A tryptophan in a surface loop, flanked by a tyrosine and a histidine, was the most distinctive residue of this site on a nucleotidyltransferase family protein from Cyanophyceae. The binder was an antibody Fv.

Target sequence: MTTRSMKPIAKEEVLAQLKALKPELAQRYGVGQIGVFGSVARNEAHEESDIDVVVQMLPDILKRASLKAELEEKFGRDVDVIRYWHGMNQFLKARIDQEAVYA

Starting Fv: VH: EVQLQQFGAELVKPGASVKISCKASGYTLSDYHMDWVKQSHGKSLEWIGDIEIKNEDEVYNQKFKGKATLTVDKSSSTAYMELRSLTSEDTAIYYCARDSEDEPPHWGQGTSVTVSS VL: DIVMTQSPSSLSVSAGEKVTMSCKSSQSHSPNKIIPNLLAWYQQKPGQPPKLLISGVSIRQSGVPDRFTGSGSGTDFTLTISSVQAEDLAVYYCQNEYSNPLTFGAGTKLELK

Structure prediction before any mutation:
């Protein structure tokens, strides 16, 4: 278990880690595409910022919760995991559609 | 086991309105969306819109604004769609489908609406 | 609205044969190069509601047999059934999952000889 980082998170570092994890996430959780949005994607994240993650996967609450927990362990901070689907909040969907960068 | 009950047939006159129901059993409607889909005989499917049950937020296909109104009765776990100013073009099977961020869509068996003069 | 165009309108094949059907969208589902294409495939058997087979272009729903494969990107998508079975008699619809209004293709009817 590594000590949690208190430094600002770079978008490129988060994307590189997600890309490296992608094969395992696909196998364990059925993850297809995975990306970041929010302050990390805008390069506005600070040491206390959450990481906002958007994911293409089958709807499954247990797998999404487990994915969240694994990403929180890997990044050492809170991670919000949102499955992309047509019924998500329309303002959130618009923000993801504009901001998200996929690994 | 989630079940969506739709009743099988409605025969209605042109110009009238009809209100069809979709009753859920085996779960609460909170945190789900109820989608409504039209299928005319021998034709493809048209998405009418959805209602987010918790907030009762409605999103409509623009084609159906003014034609369809989506509502929900949380106490009876029943979603409704009202179709107004019926014409023969409204003759179709109407499906409800429930989905959410964490559950795939589950479809009702459909209600056949026939508009005849 | 995104128009989904399916071809062919019908297929007639023998059991065990491979079938491929096409779906084209009028607009790309990926407005930048790396966001996911969001396209679903539905199966509708006679007298039944539609059943979701595949979402996100290629992700099979739980319980869907491995013989069903979705593929494609941009505006061109394909559903393949590697060895058609008798229970696969249905109409298959592609659906735009990306933007409202959600839109469906006109369907490809699969018939067995």

All structures and changes in binding were computed, and none was measured in the laboratory. Heavy- and light-chain residues carry the prefixes H: and L:, target residues carry none, and numbering is sequential along each chain. Each mutant was built on and compared with the parent, the best design up to that point.

Initially, CDR-H1 and CDR-H3 met the tryptophan, Trp85, while CDR-H3 also reached Arg83 and the stretch from Pro59 to Arg64. The light chain lay against Gln56, Leu58, Tyr84, His86 and Tyr102.

The first mutant combined H:S100K and H:D102E in CDR-H3. The H:Ser100 backbone had hydrogen-bonded to Arg83, while H:Asp102 had made a backbone bond with Asp60, touched Ile61 and formed a salt bridge with Arg64. The predicted effect on binding was strongly unfavorable. No reliable pose emerged, leaving it unclear whether a positive charge near the arginines or a longer acid was responsible.

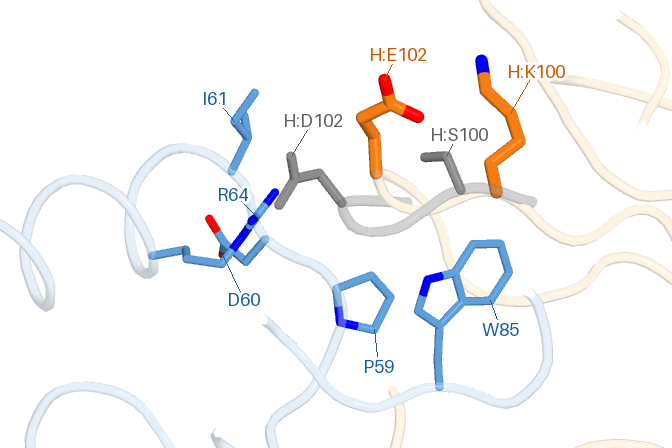
H:S100K and H:D102E near Asp60, Arg64 and Trp85, with old side chains gray, new ones orange and target residues blue. In every panel, a dashed line is a polar contact in that particular model; the discussion ignores those that don't recur across predictions.

H:D102Y replaced the same aspartate, alongside L:I34L at a CDR-L1 contact with Tyr102. Binding was expected to decrease relative to the parent. The new tyrosine kept only the Ile61 contact, and H:Glu101 lost part of its hold on Arg83, although L:Leu34 reached Val101 as well as Tyr102. Losing the charged partner of Arg64 was a plausible cause.

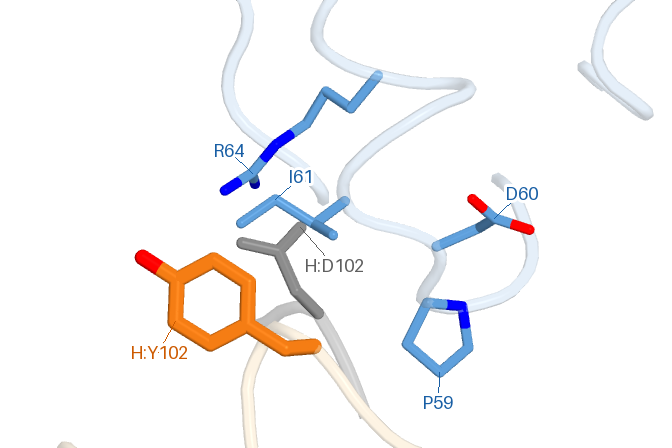
H:D102Y beside Asp60, Ile61 and Arg64.

H:E101W and L:L38W introduced tryptophans together. H:Glu101 had bridged to Arg64, hydrogen-bonded to Arg83 and leaned on Trp85, and L:Leu38 of CDR-L1 had touched Tyr84. This mutant was probably a much weaker binder than the parent. It could not be placed with confidence, perhaps because one or both bulky rings lacked room.

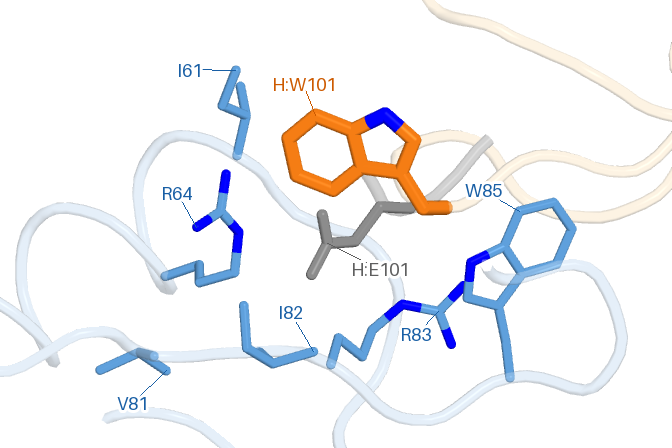
H:E101W among Arg64, Arg83 and Trp85.

H:S100D alone altered the serine whose backbone bonded to Arg83. The computed effect was unfavorable. That bond survived and H:Asp102 gained a backbone bond to Ile61, but H:Glu101 and H:Pro104 lost packing against Arg83 and Pro59, respectively. Another charge in an already acidic loop may have shifted its conformation.

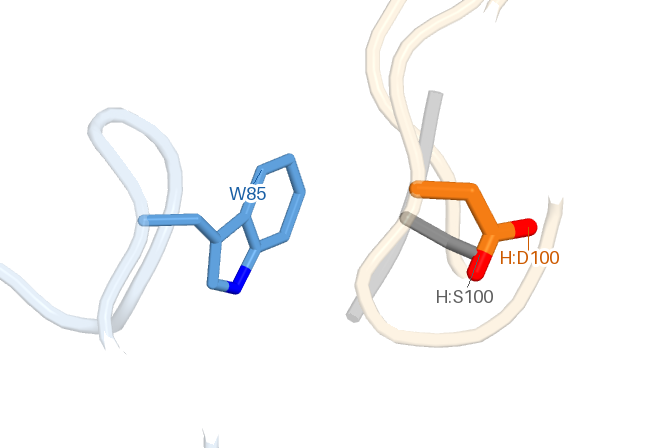
H:S100D near Trp85.

H:D102S and L:I34V shortened the residues facing Arg64 and Tyr102, respectively. Binding was predicted to fall below that of the parent. The serine merely grazed Pro59 and Asp60, the valine grazed Ala100 and Tyr102, and H:Glu101 again loosened from Arg83. As with tyrosine at this position, the missing salt bridge offered a likely explanation.

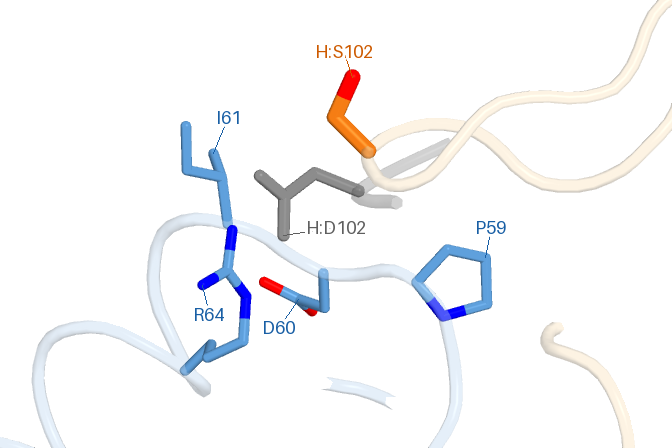
H:D102S beside Pro59, Asp60 and Arg64.

H:E101D and H:E103D shortened two CDR-H3 glutamates, the first engaged with Arg64, Arg83 and Trp85, the second only brushing Pro59. The resulting Fv was probably a weaker binder. H:Asp101 formed salt bridges with both arginines but lacked the hydrogen bonds involving the Arg83 backbone, and H:Pro104 slipped from Pro59. Extra charge pairing apparently did not compensate.

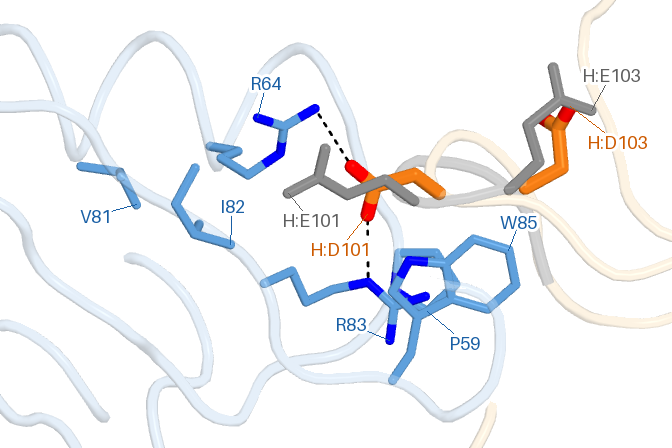
H:E101D and H:E103D with Pro59, Arg64, Arg83 and Trp85.

H:D35P replaced a residue that had hydrogen-bonded to His86, and came with H:E103D at the marginal Pro59 contact. The pair was predicted to be unfavorable. The proline made no lasting contact and H:Glu101 lost packing against Arg83, though L:Ile35 reached Asp97. Proline could not replace the polar bond and may have strained the local backbone, but its effect was not isolated.

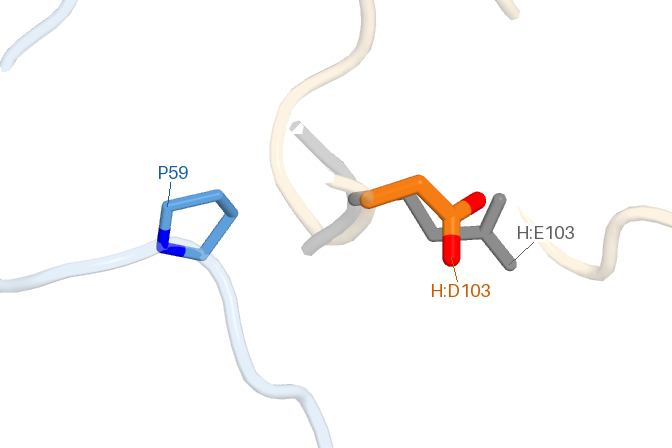
H:E103D beside Pro59.

L:Y98N changed a CDR-L3 tyrosine whose backbone had bonded to Lys93. Binding was expected to increase, and this mutant became the parent. The bond persisted, and CDR-L1 gained contacts: L:Ile35 with Asp97, L:Pro36 with Tyr84, and L:Leu38 with Trp85. Removing the large ring probably let the neighboring loop settle closer to the target.

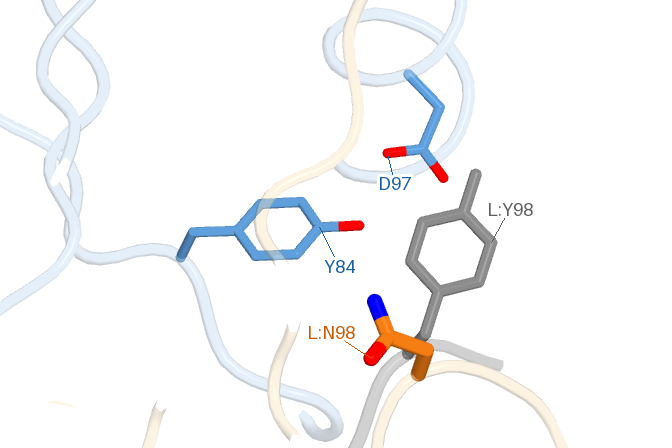
L:Y98N with Tyr84 and Asp97.

H:P104V replaced a CDR-H3 proline that now only skimmed Pro59. The mutant was probably a weaker binder than its parent. Valine touched Pro59 just as lightly, so the contacts did not explain the result; proline may have helped hold the loop's shape.

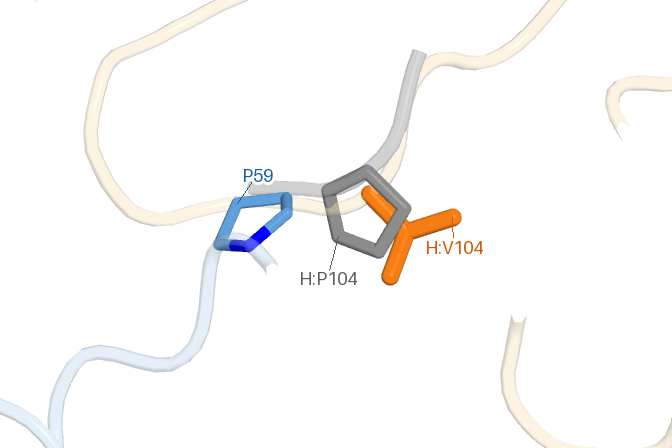
H:P104V beside Pro59.

H:H33Y enlarged a CDR-H1 histidine that had rested against Trp85 and Gly87 and bonded to the Gly87 backbone. The modelled effect was unfavorable. Tyrosine preserved these interactions, and new ones appeared at Ile61 and Gln98, but H:Glu101 lost packing and a hydrogen bond with Arg83. The larger ring may have displaced the adjacent CDR-H3.

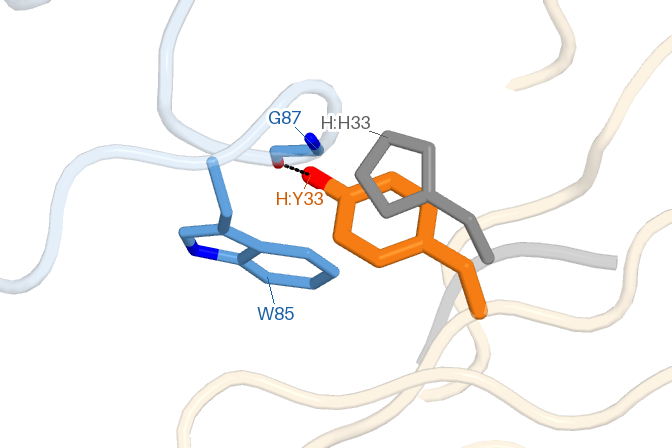
H:H33Y against Trp85 and Gly87.

L:N98R revisited the position whose backbone bonded to Lys93. Binding was expected to drop sharply. That bond remained, and H:Asp102 gained backbone bonds, but L:Pro36 left Tyr84 for Gln33 and L:Leu38 lost Trp85 and His86. Like the original tyrosine, arginine was probably too large for CDR-L1 to seat closely, and its charge may have been an added burden near Lys93.

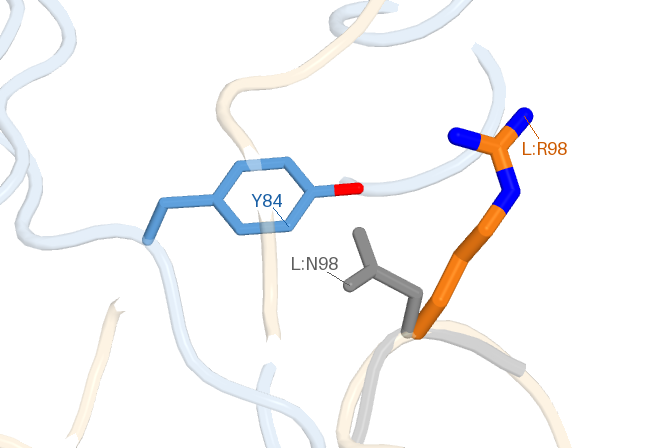
L:N98R near Tyr84.

L:I34A and L:R60K, the latter in CDR-L2, altered residues in glancing contact with Tyr102 and Leu58, respectively. This Fv was probably a weaker binder than the parent. Lysine still grazed Leu58, while alanine made no persistent contact. CDR-L1 gained interactions with Asp97 and Ala100 but lost the L:Asn37 bond to Gln56 and the L:Pro36 contacts with Tyr84 and Tyr102. The loop appeared to have shifted, a cost not offset by a regained H:Asp35 bond to His86.

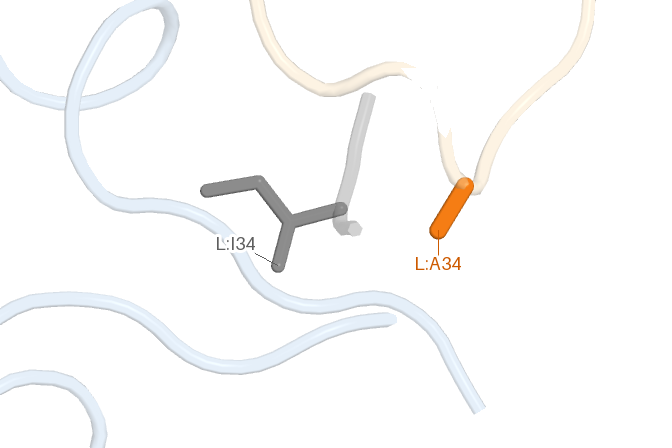
L:I34A with the old binder laid onto the new pose, and no target residue near enough to be drawn.

H:E101P replaced the glutamate engaged with Arg64, Arg83 and Trp85, while L:I59L changed a CDR-L2 contact with Gln56 and Leu58. The predicted effect was favorable, and both replacements were carried forward. Proline gave up the salt bridge but kept the backbone bond to Arg83 and the Trp85 contact, and H:Asp102 gained backbone bonds with Asp60 and Ile61. Leucine additionally reached Met57. A stiffer CDR-H3, fuller light-chain packing, or both could have accounted for the gain.

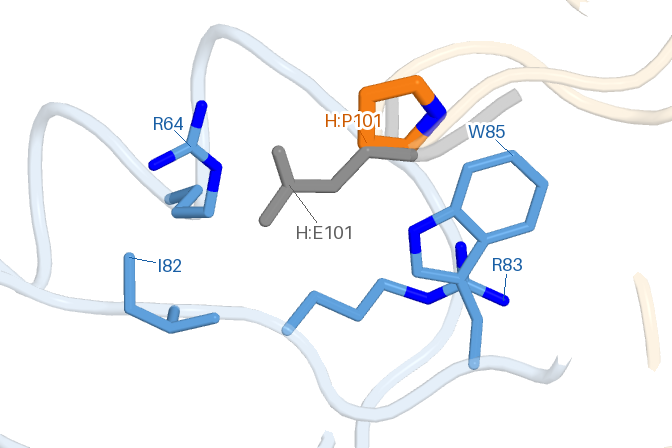
H:E101P among Arg64, Arg83 and Trp85.

L:K33P and L:N37T changed CDR-L1 residues that had hydrogen-bonded to the Asp97 backbone and to Gln56, respectively. Binding was expected to decline relative to the new parent. Threonine retained the main-chain bond to Gln56, whereas proline had no stable contact. Loss of the Asp97 bond was the more evident explanation, although the two were not tested apart.

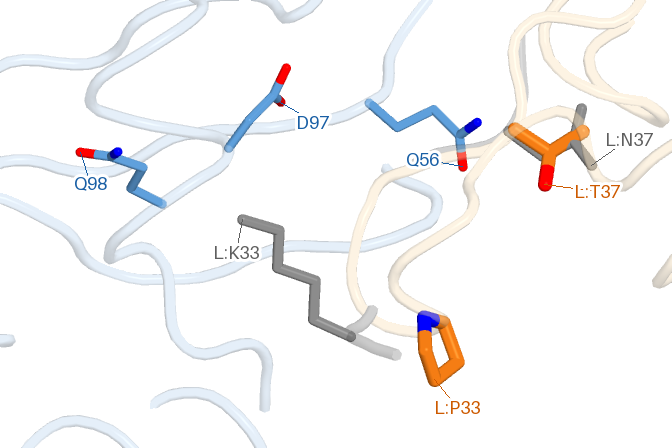
L:K33P and L:N37T with Gln56, Asp97 and Gln98.

H:P101D replaced the proline next to Arg83 and Trp85, and L:I35L altered a contact with Tyr84 and Asp97. The mutant was probably a weaker binder. Aspartate again paired with both arginines, but the backbone bond to Arg83 and that of H:Asp102 to Asp60 disappeared, and leucine lost Tyr84. Both mutants with this aspartate suggested that backbone placement mattered more here than charge.

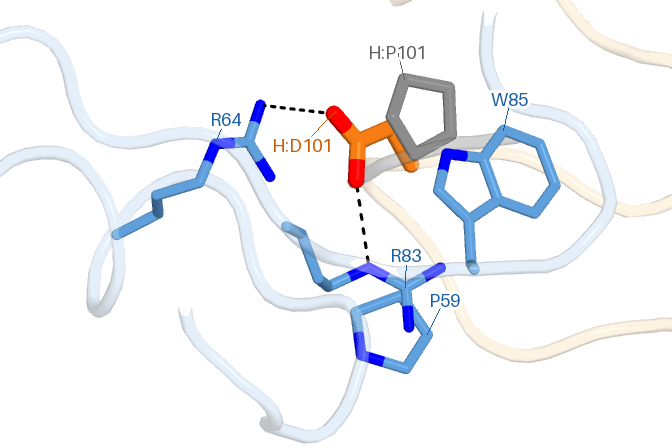
H:P101D among Arg64, Arg83 and Trp85.

H:D99N neutralized a CDR-H3 aspartate lying against Trp85. The computed effect was strongly unfavorable. Asparagine still touched Trp85 and H:Asp35 bonded to His86, but H:Ser100 lost its bond to Arg83, and L:Leu38 and L:Glu97 lost His86. Since the two side chains are similar in size, the carboxylate had probably helped organize the loops around these residues.

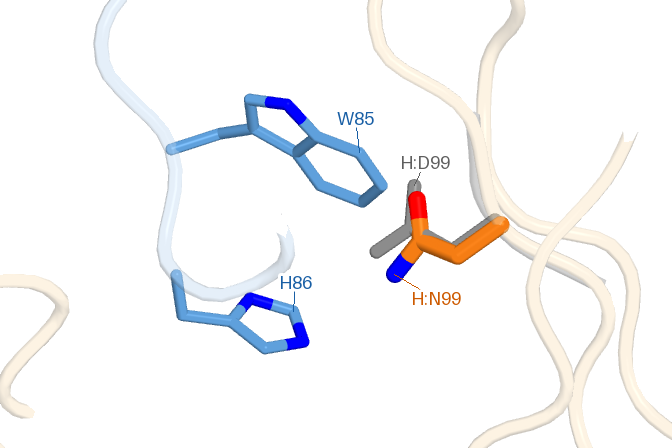
H:D99N beside Trp85 and His86.

H:H33L replaced the histidine at Trp85 and Gly87, and L:Q61Y a CDR-L2 glutamine that had scarcely reached Leu58. Binding was expected to rise, and both replacements were kept. Leucine maintained the packing without the Gly87 hydrogen bond, while tyrosine covered Leu58 and Pro59. Greater nonpolar contact was a likely reason, though neither replacement could be credited alone.

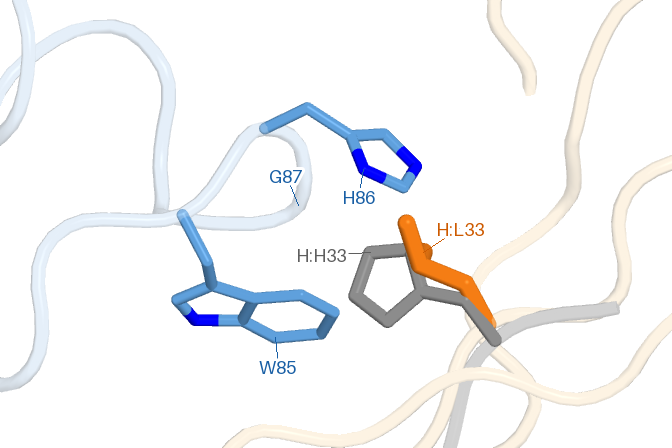
H:H33L with Trp85, His86 and Gly87.

This mutant was the best overall, carrying H:H33L, H:E101P, L:I59L, L:Q61Y and L:Y98N. Its interface was modelled with confidence, and it was predicted to bind far better than the starting Fv.

Final Fv: VH: EVQLQQFGAELVKPGASVKISCKASGYTLSDYLMDWVKQSHGKSLEWIGDIEIKNEDEVYNQKFKGKATLTVDKSSSTAYMELRSLTSEDTAIYYCARDSPDEPPHWGQGTSVTVSS VL: DIVMTQSPSSLSVSAGEKVTMSCKSSQSHSPNKIIPNLLAWYQQKPGQPPKLLISGVSLRYSGVPDRFTGSGSGTDFTLTISSVQAEDLAVYYCQNENSNPLTFGAGTKLELK

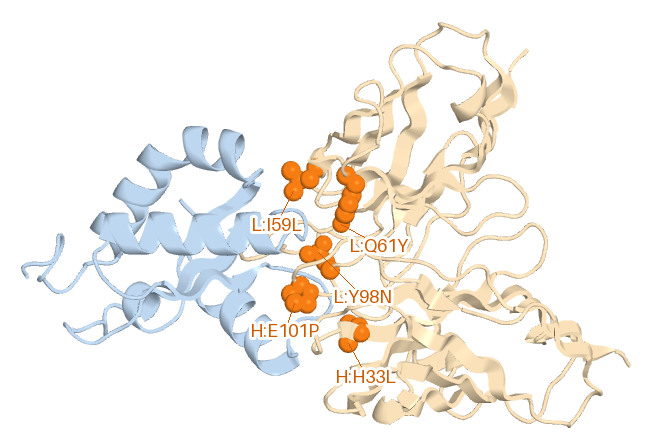
The final complex, with the target pale blue, the binder pale orange and side chains differing from the start as orange spheres.

The predictions favored a binder that enclosed Tyr84 to Gly87 with moderately sized nonpolar side chains, as H:Leu33, H:Pro101, L:Pro36 and L:Leu38 did, together with the acidic H:Asp99. They also favored backbone bonds to Arg83, Gln56 and Lys93, with serine at H:100 and a compact, neutral residue at L:98. The best design paired Arg64 with H:Asp102 and covered the hydrophobic Met57 to Pro59 stretch with L:Leu59 and L:Tyr61.

The predictions argued against neutralizing H:Asp99, replacing H:Pro104 with valine, adding an acid at H:100, or placing tyrosine at H:33 or arginine at L:98. Less certainly, because the replacements came in pairs, they disfavored changing H:Asp102, tryptophan at H:101 or L:38, and extra salt bridges from H:101 gained at the expense of backbone bonds.